Student: The target is the small ribosomal subunit protein bS6 from Bacteroidota: MPPQICYWQIFQPRLKSTGTNQFLTKKIQVMNNYELMVIFTPVLSEEDFKTSQKKYQDLIAELGGSTVHTNPWGLKSLAYPIQKKTTGIYWVLEFTLPAEGIEKLKIQLLRDEQVMRHMVTRLDKYAVEYNYTKRNGGFAKLDKTEA

The starting binder is a nanobody: QVQLQESGGGLVQAGGSLTLSCAVSGLTDELRLMGWFRQAPGKEREFVAAIGTLLGTIYYTDSVKGRFTISRDNAKNTVFLQMNSLKPEDTAVYYCAAGEEGSRDKLYRPSNYKYWGQGTQVTVSS

Co-folded model of the target and the binder:
């Protein structure tokens, strides 16, 4: 499981310098794991859906994060109407992001007219491990033995 | 096609200021970073500053923080680099660059940038 804090890249060793402070006073960047679920308007073309997925992954990259996994669930029925629609296009994305970036991402989602709903969930290390194992088929063997 | 043209270089005394401009034509929705690199004689091209196209996030190399300011006009077709408190070690050819990858961990690499200007000379005298 990858570490959630990438601060080793921030420190510069200054051990060869005499008479200077070797400790950086700069902030340690805290990386969190998140899951984003987006429900897009069902009238979105497949091409526009791909464009929107790329846009949000690029937004995450600009904010200093990285995409871990994407899952375009596609067109699904809604439990009840949103904006008078009974279906939506679902997209799920797992990513890392510096803590200060999540508010900016949420603002962009709220301002996007193609997005009907979104939900951001912070993931702990156990959730990250569960998602990784599920993607790689690890639970299929366990389900078989429990039946 | 995306094309970049720099202007505003010249000779300036140490402690002085210059503003570089980069005119951008052929903008596409695929651009993610716009910025500046510099190349001093006998050195590799090095990152100076960049601005992200989606959010306007600004990045600087450490040696120019507090002295240089990158900005972009409202029409998004010009990128500026305001250089203040110039030092002789800022002497270089300055290149405007644009890339389609917005990743923060790749922004320092010239290979991340697909489009380049011709360069403008900045010379800072003692």

Where do they meet?

Tutor: Mainly along a target helix bearing Lys54, Asp58, Leu59 and Glu62, and at Gly64 in the following loop. The binder's Arg32, in CDR1, forms a salt bridge with Asp58. In CDR2, Leu54 and Leu55 lie against the helix, while Thr57 and Tyr59 hydrogen-bond to the target's Glu62, as does Arg104 in CDR3. Numbering is sequential along each chain, not by an antibody scheme. All structures and verdicts on binding here are computed, not measured.

Student: What happens with D29F and E101P?

Tutor: Neither Asp29 nor Glu101 of the binder has a lasting contact with the target. Predicted affinity decreases, so the starting design stays. The mutant cannot be placed reliably, and the contacts offer no explanation.

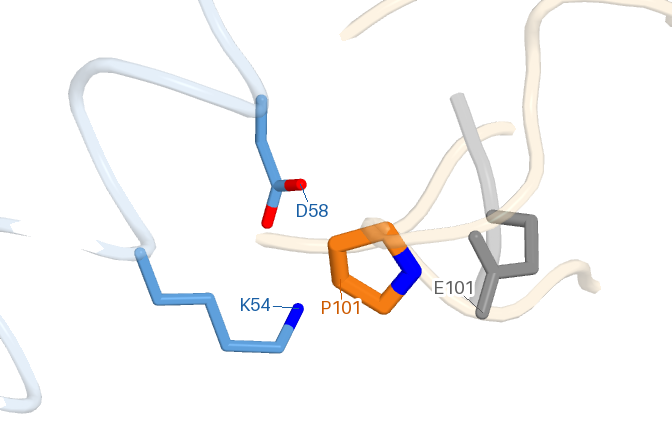
E101P overlaid on the earlier pose near target Lys54 and Asp58, with the old side chain gray, the new one orange and target residues blue. Only one of the repeated predictions is pictured each time, with dashes for its possible hydrogen bonds; the description keeps to bonds found in a majority of the models.

Student: And T53S with S103P?

Tutor: The binder's Thr53 only grazes target Glu62, and Ser103 grazes target Ala61. This mutant is expected to be a weaker binder than the start. Its position is uncertain, and neither replacement can be singled out.

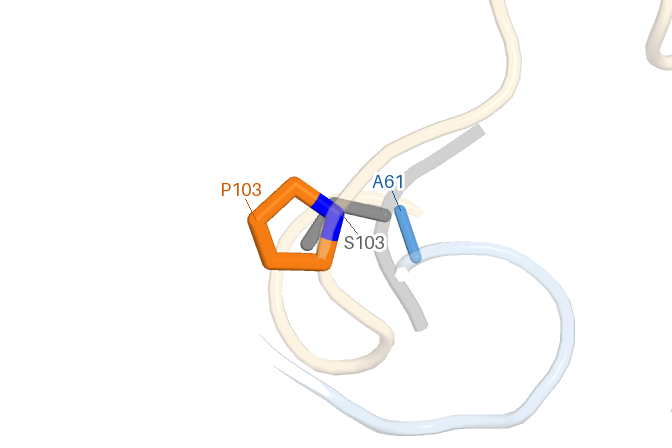
S103P overlaid on the earlier pose beside target Ala61.

Student: What about R32H and R104Y?

Tutor: Arg32 pairs with target Asp58, close to the like charge of Lys54, while Arg104 reaches the target's Glu62 backbone and Gly64. Replacing both is predicted to be damaging. No dependable pose emerges, but histidine and tyrosine probably cannot reproduce the contacts of these long, charged side chains.

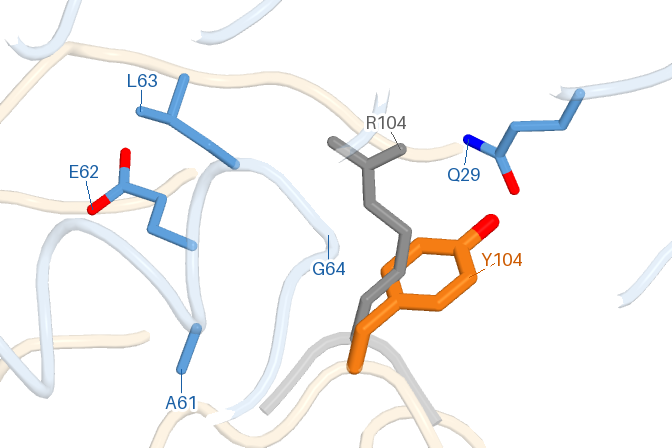
R104Y overlaid on the earlier pose near target Ala61, Glu62 and Gly64.

Student: How does E101P fare with S103P?

Tutor: Glu101 has no regular partner, and Ser103 just brushes target Ala61. Predicted affinity increases, making this the best design so far. The binder shifts, and Pro101 rests on target Asp58, Ala61 and Glu62, while Pro103 makes no persistent contact. The binder's Glu100 gains a salt bridge to target Lys54, although it also nears Asp58.

Proline may help by removing a negative charge beside an acidic patch and stiffening CDR3. Yet each proline also appears in a rejected mutant, so the accompanying replacement matters.

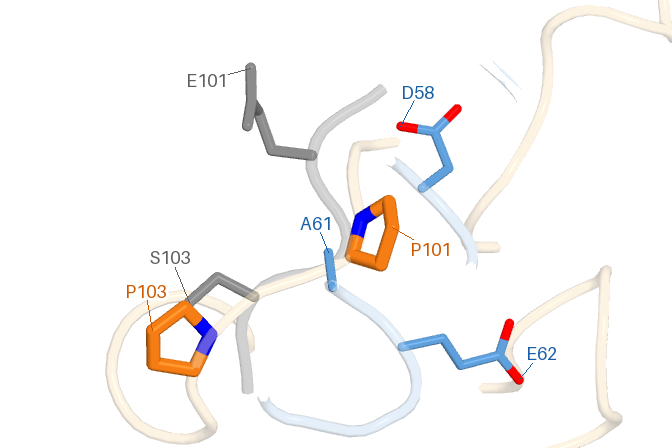
E101P and S103P near target Asp58, Ala61 and Glu62, with the old binder overlaid on the new pose.

Student: Keeping both prolines, what do G52N and Y108L do?

Tutor: Gly52 hardly reaches target Glu62, and Tyr108 has no stable contact. The mutant is expected to be a stronger binder, and both replacements are kept. Asn52 hydrogen-bonds to target Asp58 and Glu62, while Leu108 stays off the interface. As the pose moves, the binder's Asp29 gains a salt bridge with target Lys54, and its Leu54 trades its earlier contacts for target Lys54 and Lys55. An amide bridging the acidic residues is the likely benefit, though G52N is not tested alone.

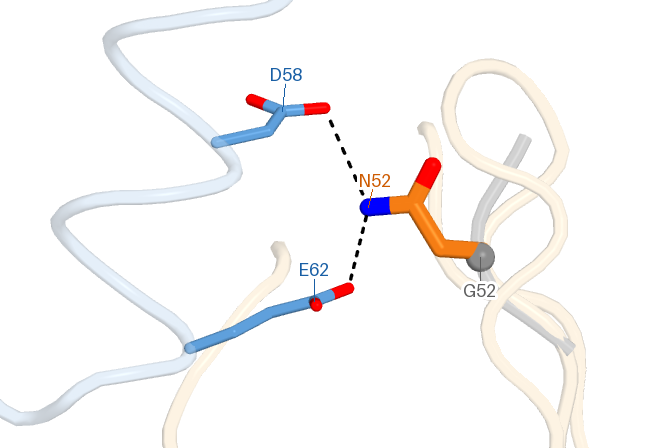
G52N near target Asp58 and Glu62, with the old binder overlaid on the new pose.

Student: What follows from L54V and K106R?

Tutor: The binder's Leu54 leans on target Lys54 and Lys55, and Lys106 has no steady partner. Predicted affinity is lower than for the best design so far. Val54 keeps only Lys55, Arg106 adds no contact, and in the shifted pose Asn52 loses its hydrogen bond to target Glu62. Valine may be too short to hold CDR2 in the same place.

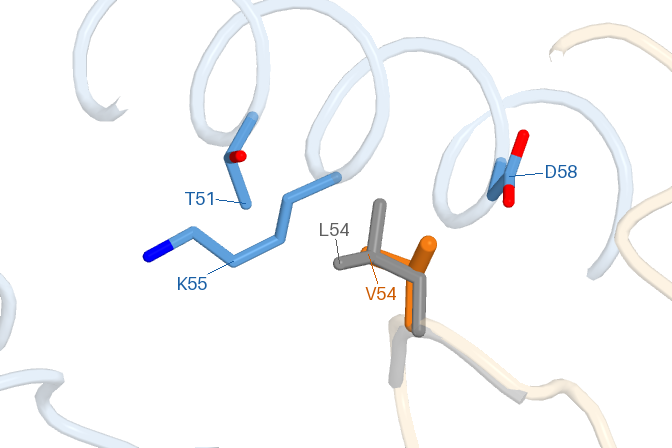
L54V near target Thr51, Lys55 and Asp58, with the old binder overlaid on the new pose.

Student: And L54V with D105Q?

Tutor: Leu54 starts against the same target lysines, and Asp105 makes no regular contact. Again, predicted affinity decreases. Val54 touches both lysines this time and Gln105 finds no partner, but the pose shifts and the bond from Asn52 to target Glu62 is lost here too. That points toward the shared valine.

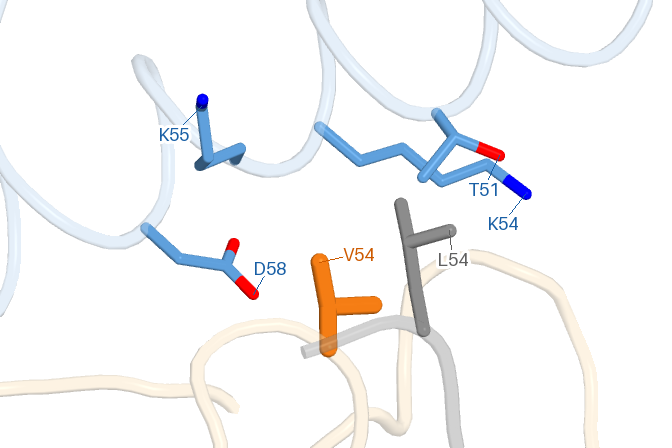
L54V beside target Thr51, Lys54, Lys55 and Asp58.

Student: What about N52T with K106R?

Tutor: Asn52 bridges target Asp58 and Glu62, whereas Lys106 sits outside the interface. Predicted affinity is far lower, with no trustworthy pose. Threonine can donate a hydrogen bond, but its short, branched side chain probably cannot span both acids.

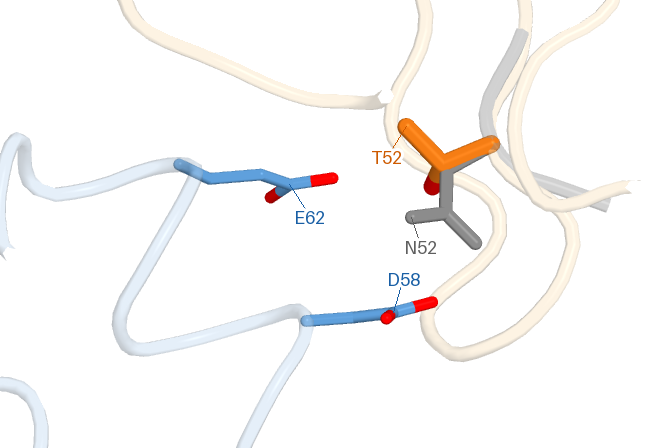
N52T overlaid on the earlier pose beside target Asp58 and Glu62.

Student: Suppose N52T comes with D105Q instead?

Tutor: That removes the same bridging amide, plus the unengaged Asp105. This is also predicted to be severely damaging, and the binder's placement is unresolved. Both partner replacements accompany smaller losses when paired with L54V, so Thr52 is the likelier cause.

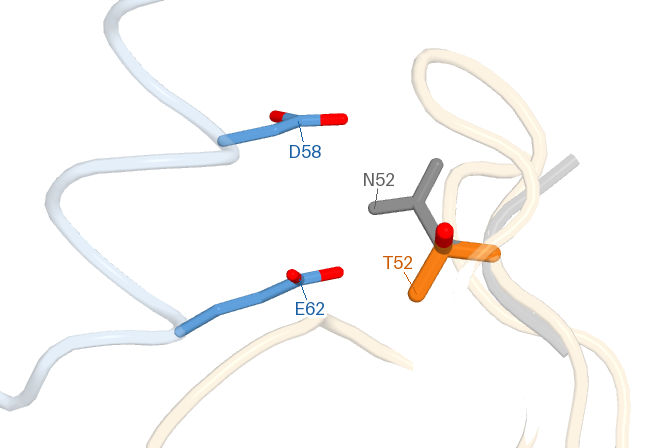
N52T superimposed on the earlier pose, with target Asp58 and Glu62.

Student: How about T53S and K106R?

Tutor: Neither Thr53 nor Lys106 consistently touches the target in the best design so far. The mutant is expected to be a much weaker binder. The pose shifts, but neither new residue makes a lasting contact, so contacts do not explain the loss. Thr53 might support the loop's shape between Asn52 and Leu54.

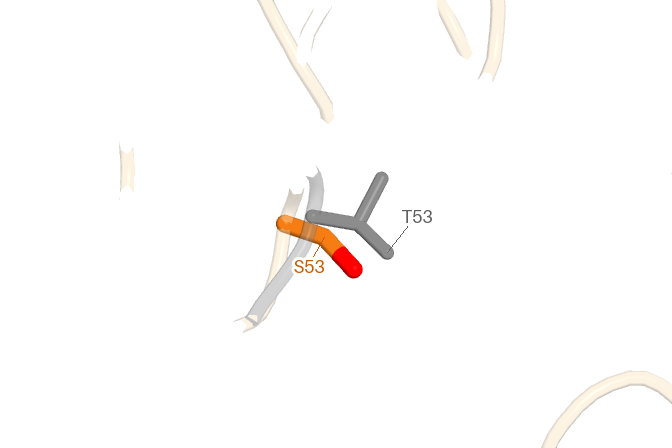
T53S, with no target residue close enough to be drawn.

Student: What do R32E and N52K do?

Tutor: Arg32 lies against target Lys54 and pairs with Asp58, while Asn52 bonds to target Asp58 and Glu62. Predicted affinity decreases sharply. Without a reliable pose I can only infer why: Glu32 would face a like charge at Asp58, and Lys52, despite its complementary charge, may be too long for the amide's place.

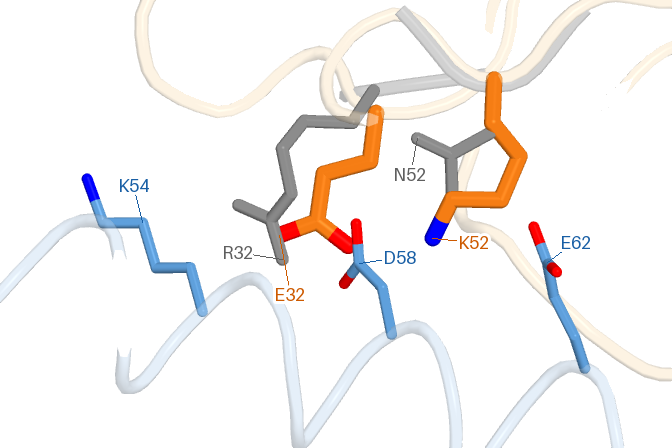
R32E and N52K overlaid on the earlier pose near target Lys54, Asp58 and Glu62.

Student: And G102Q with P103A?

Tutor: Gly102 skims target Ala61 and Glu62, and Pro103 by now rests on target Gly64. The pair is predicted to be advantageous and is carried forward. Gln102 still only skims the same residues, but the backbone of Ala103 hydrogen-bonds to the backbone of target Ala61. Alanine has the backbone NH that proline lacks, which may explain the gain, although Gln102 could contribute.

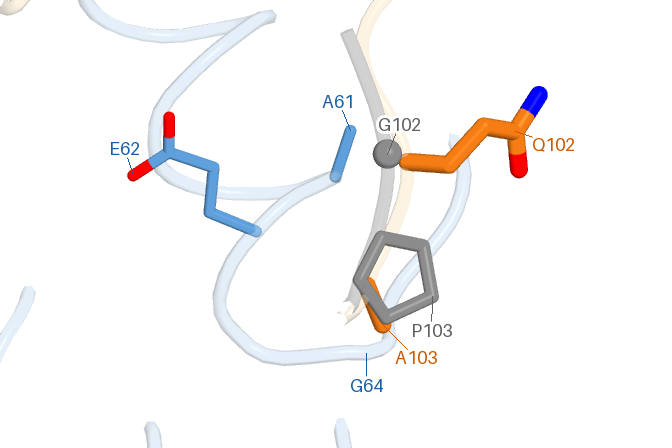
G102Q and P103A beside target Ala61, Glu62 and Gly64.

Student: What happens with L54N and L55F?

Tutor: The binder's Leu54 covers target Lys54 and Lys55, and its Leu55 nestles among target Lys55, Asp58, Leu59 and Glu62. Predicted affinity is much lower than for the best design so far, and no convincing pose is found. Asparagine may give up nonpolar packing, phenylalanine may crowd the helix, or both.

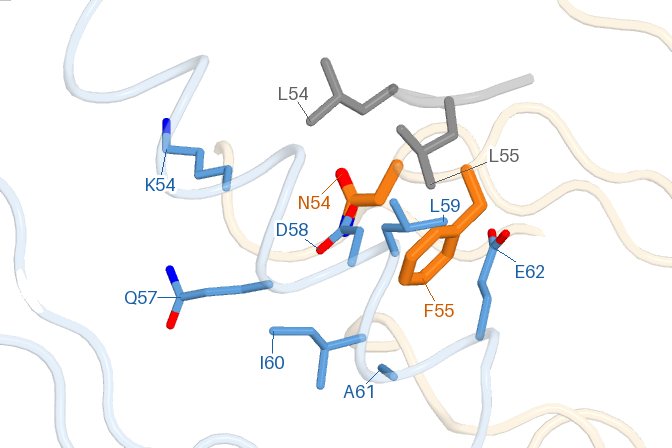
L54N and L55F overlaid on the earlier pose near target Lys54, Asp58, Leu59 and Glu62.

Student: What about R32G and P101I?

Tutor: Arg32 and Pro101 both press against target Asp58, with the arginine supplying the salt bridge and also touching target Lys54. The replacements are predicted to be highly damaging. The new contacts are uncertain, but glycine cannot make that salt bridge, and isoleucine may loosen CDR3.

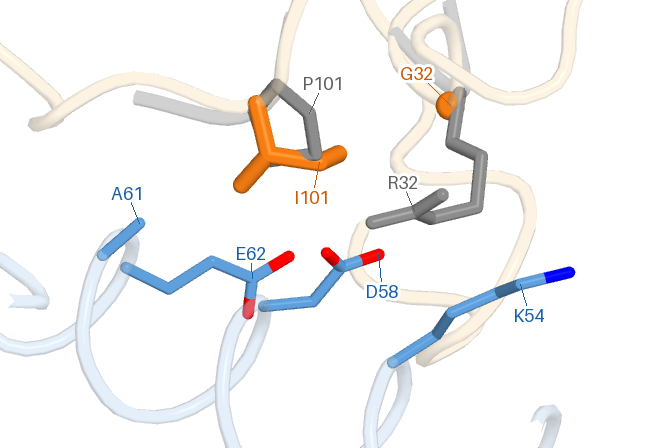
R32G and P101I overlaid on the earlier pose near target Lys54, Asp58, Ala61 and Glu62.

Student: And R32Y with N52G?

Tutor: Both old residues engage target Asp58, with Arg32 also reaching target Lys54 and Asn52 target Glu62. A far weaker binder is expected. It cannot be positioned with confidence, plausibly because the acids lose their charged partner and their bridging amide together.

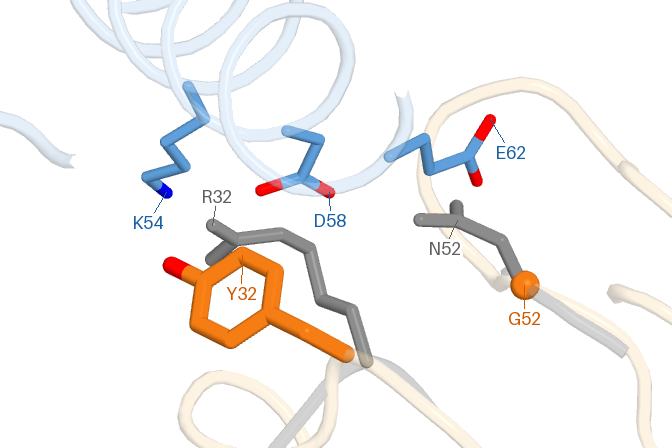
R32Y and N52G overlaid on the earlier pose near target Lys54, Asp58 and Glu62.

Student: Which design comes out best overall?

Tutor: The one carrying G52N, E101P, G102Q, S103A and Y108L relative to the start. Its predicted affinity is far higher, and its interface is modelled with confidence.

Its sequence is: QVQLQESGGGLVQAGGSLTLSCAVSGLTDELRLMGWFRQAPGKEREFVAAINTLLGTIYYTDSVKGRFTISRDNAKNTVFLQMNSLKPEDTAVYYCAAGEPQARDKLLRPSNYKYWGQGTQVTVSS

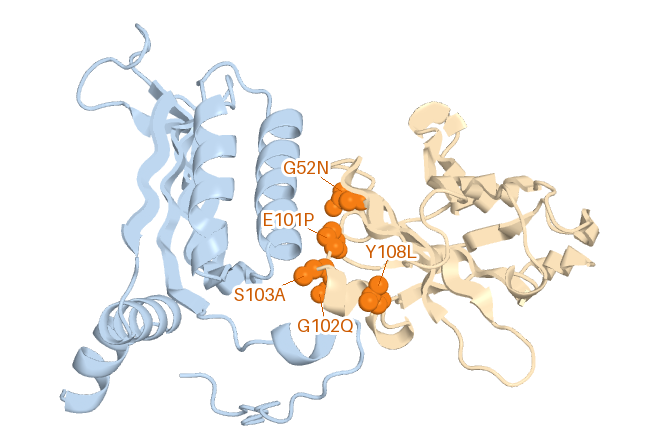
The final complex, with the target pale blue, the binder pale orange and side chains that differ from the start as orange spheres.

Student: So what does this target want from a binder?

Tutor: The predictions favor a binder built around the target's Asp58 and Glu62, with Arg32 for a salt bridge, Asn52 to hydrogen-bond to both acids, and Thr57 to bond to Glu62. Around these, they favor the binder's Leu54 and Leu55 for packing along the helix, and an acidic Asp29 opposite target Lys54. In CDR3, they favor a compact Pro101 against target Asp58 and a backbone at 103 free to bond with target Ala61.

They disfavor mutants that give up Arg32, put threonine, lysine or glycine at 52, trim Thr53 to serine, or exchange the leucines for valine or asparagine at 54 and phenylalanine at 55. Because the replacements all come in pairs, each single-position preference remains an inference.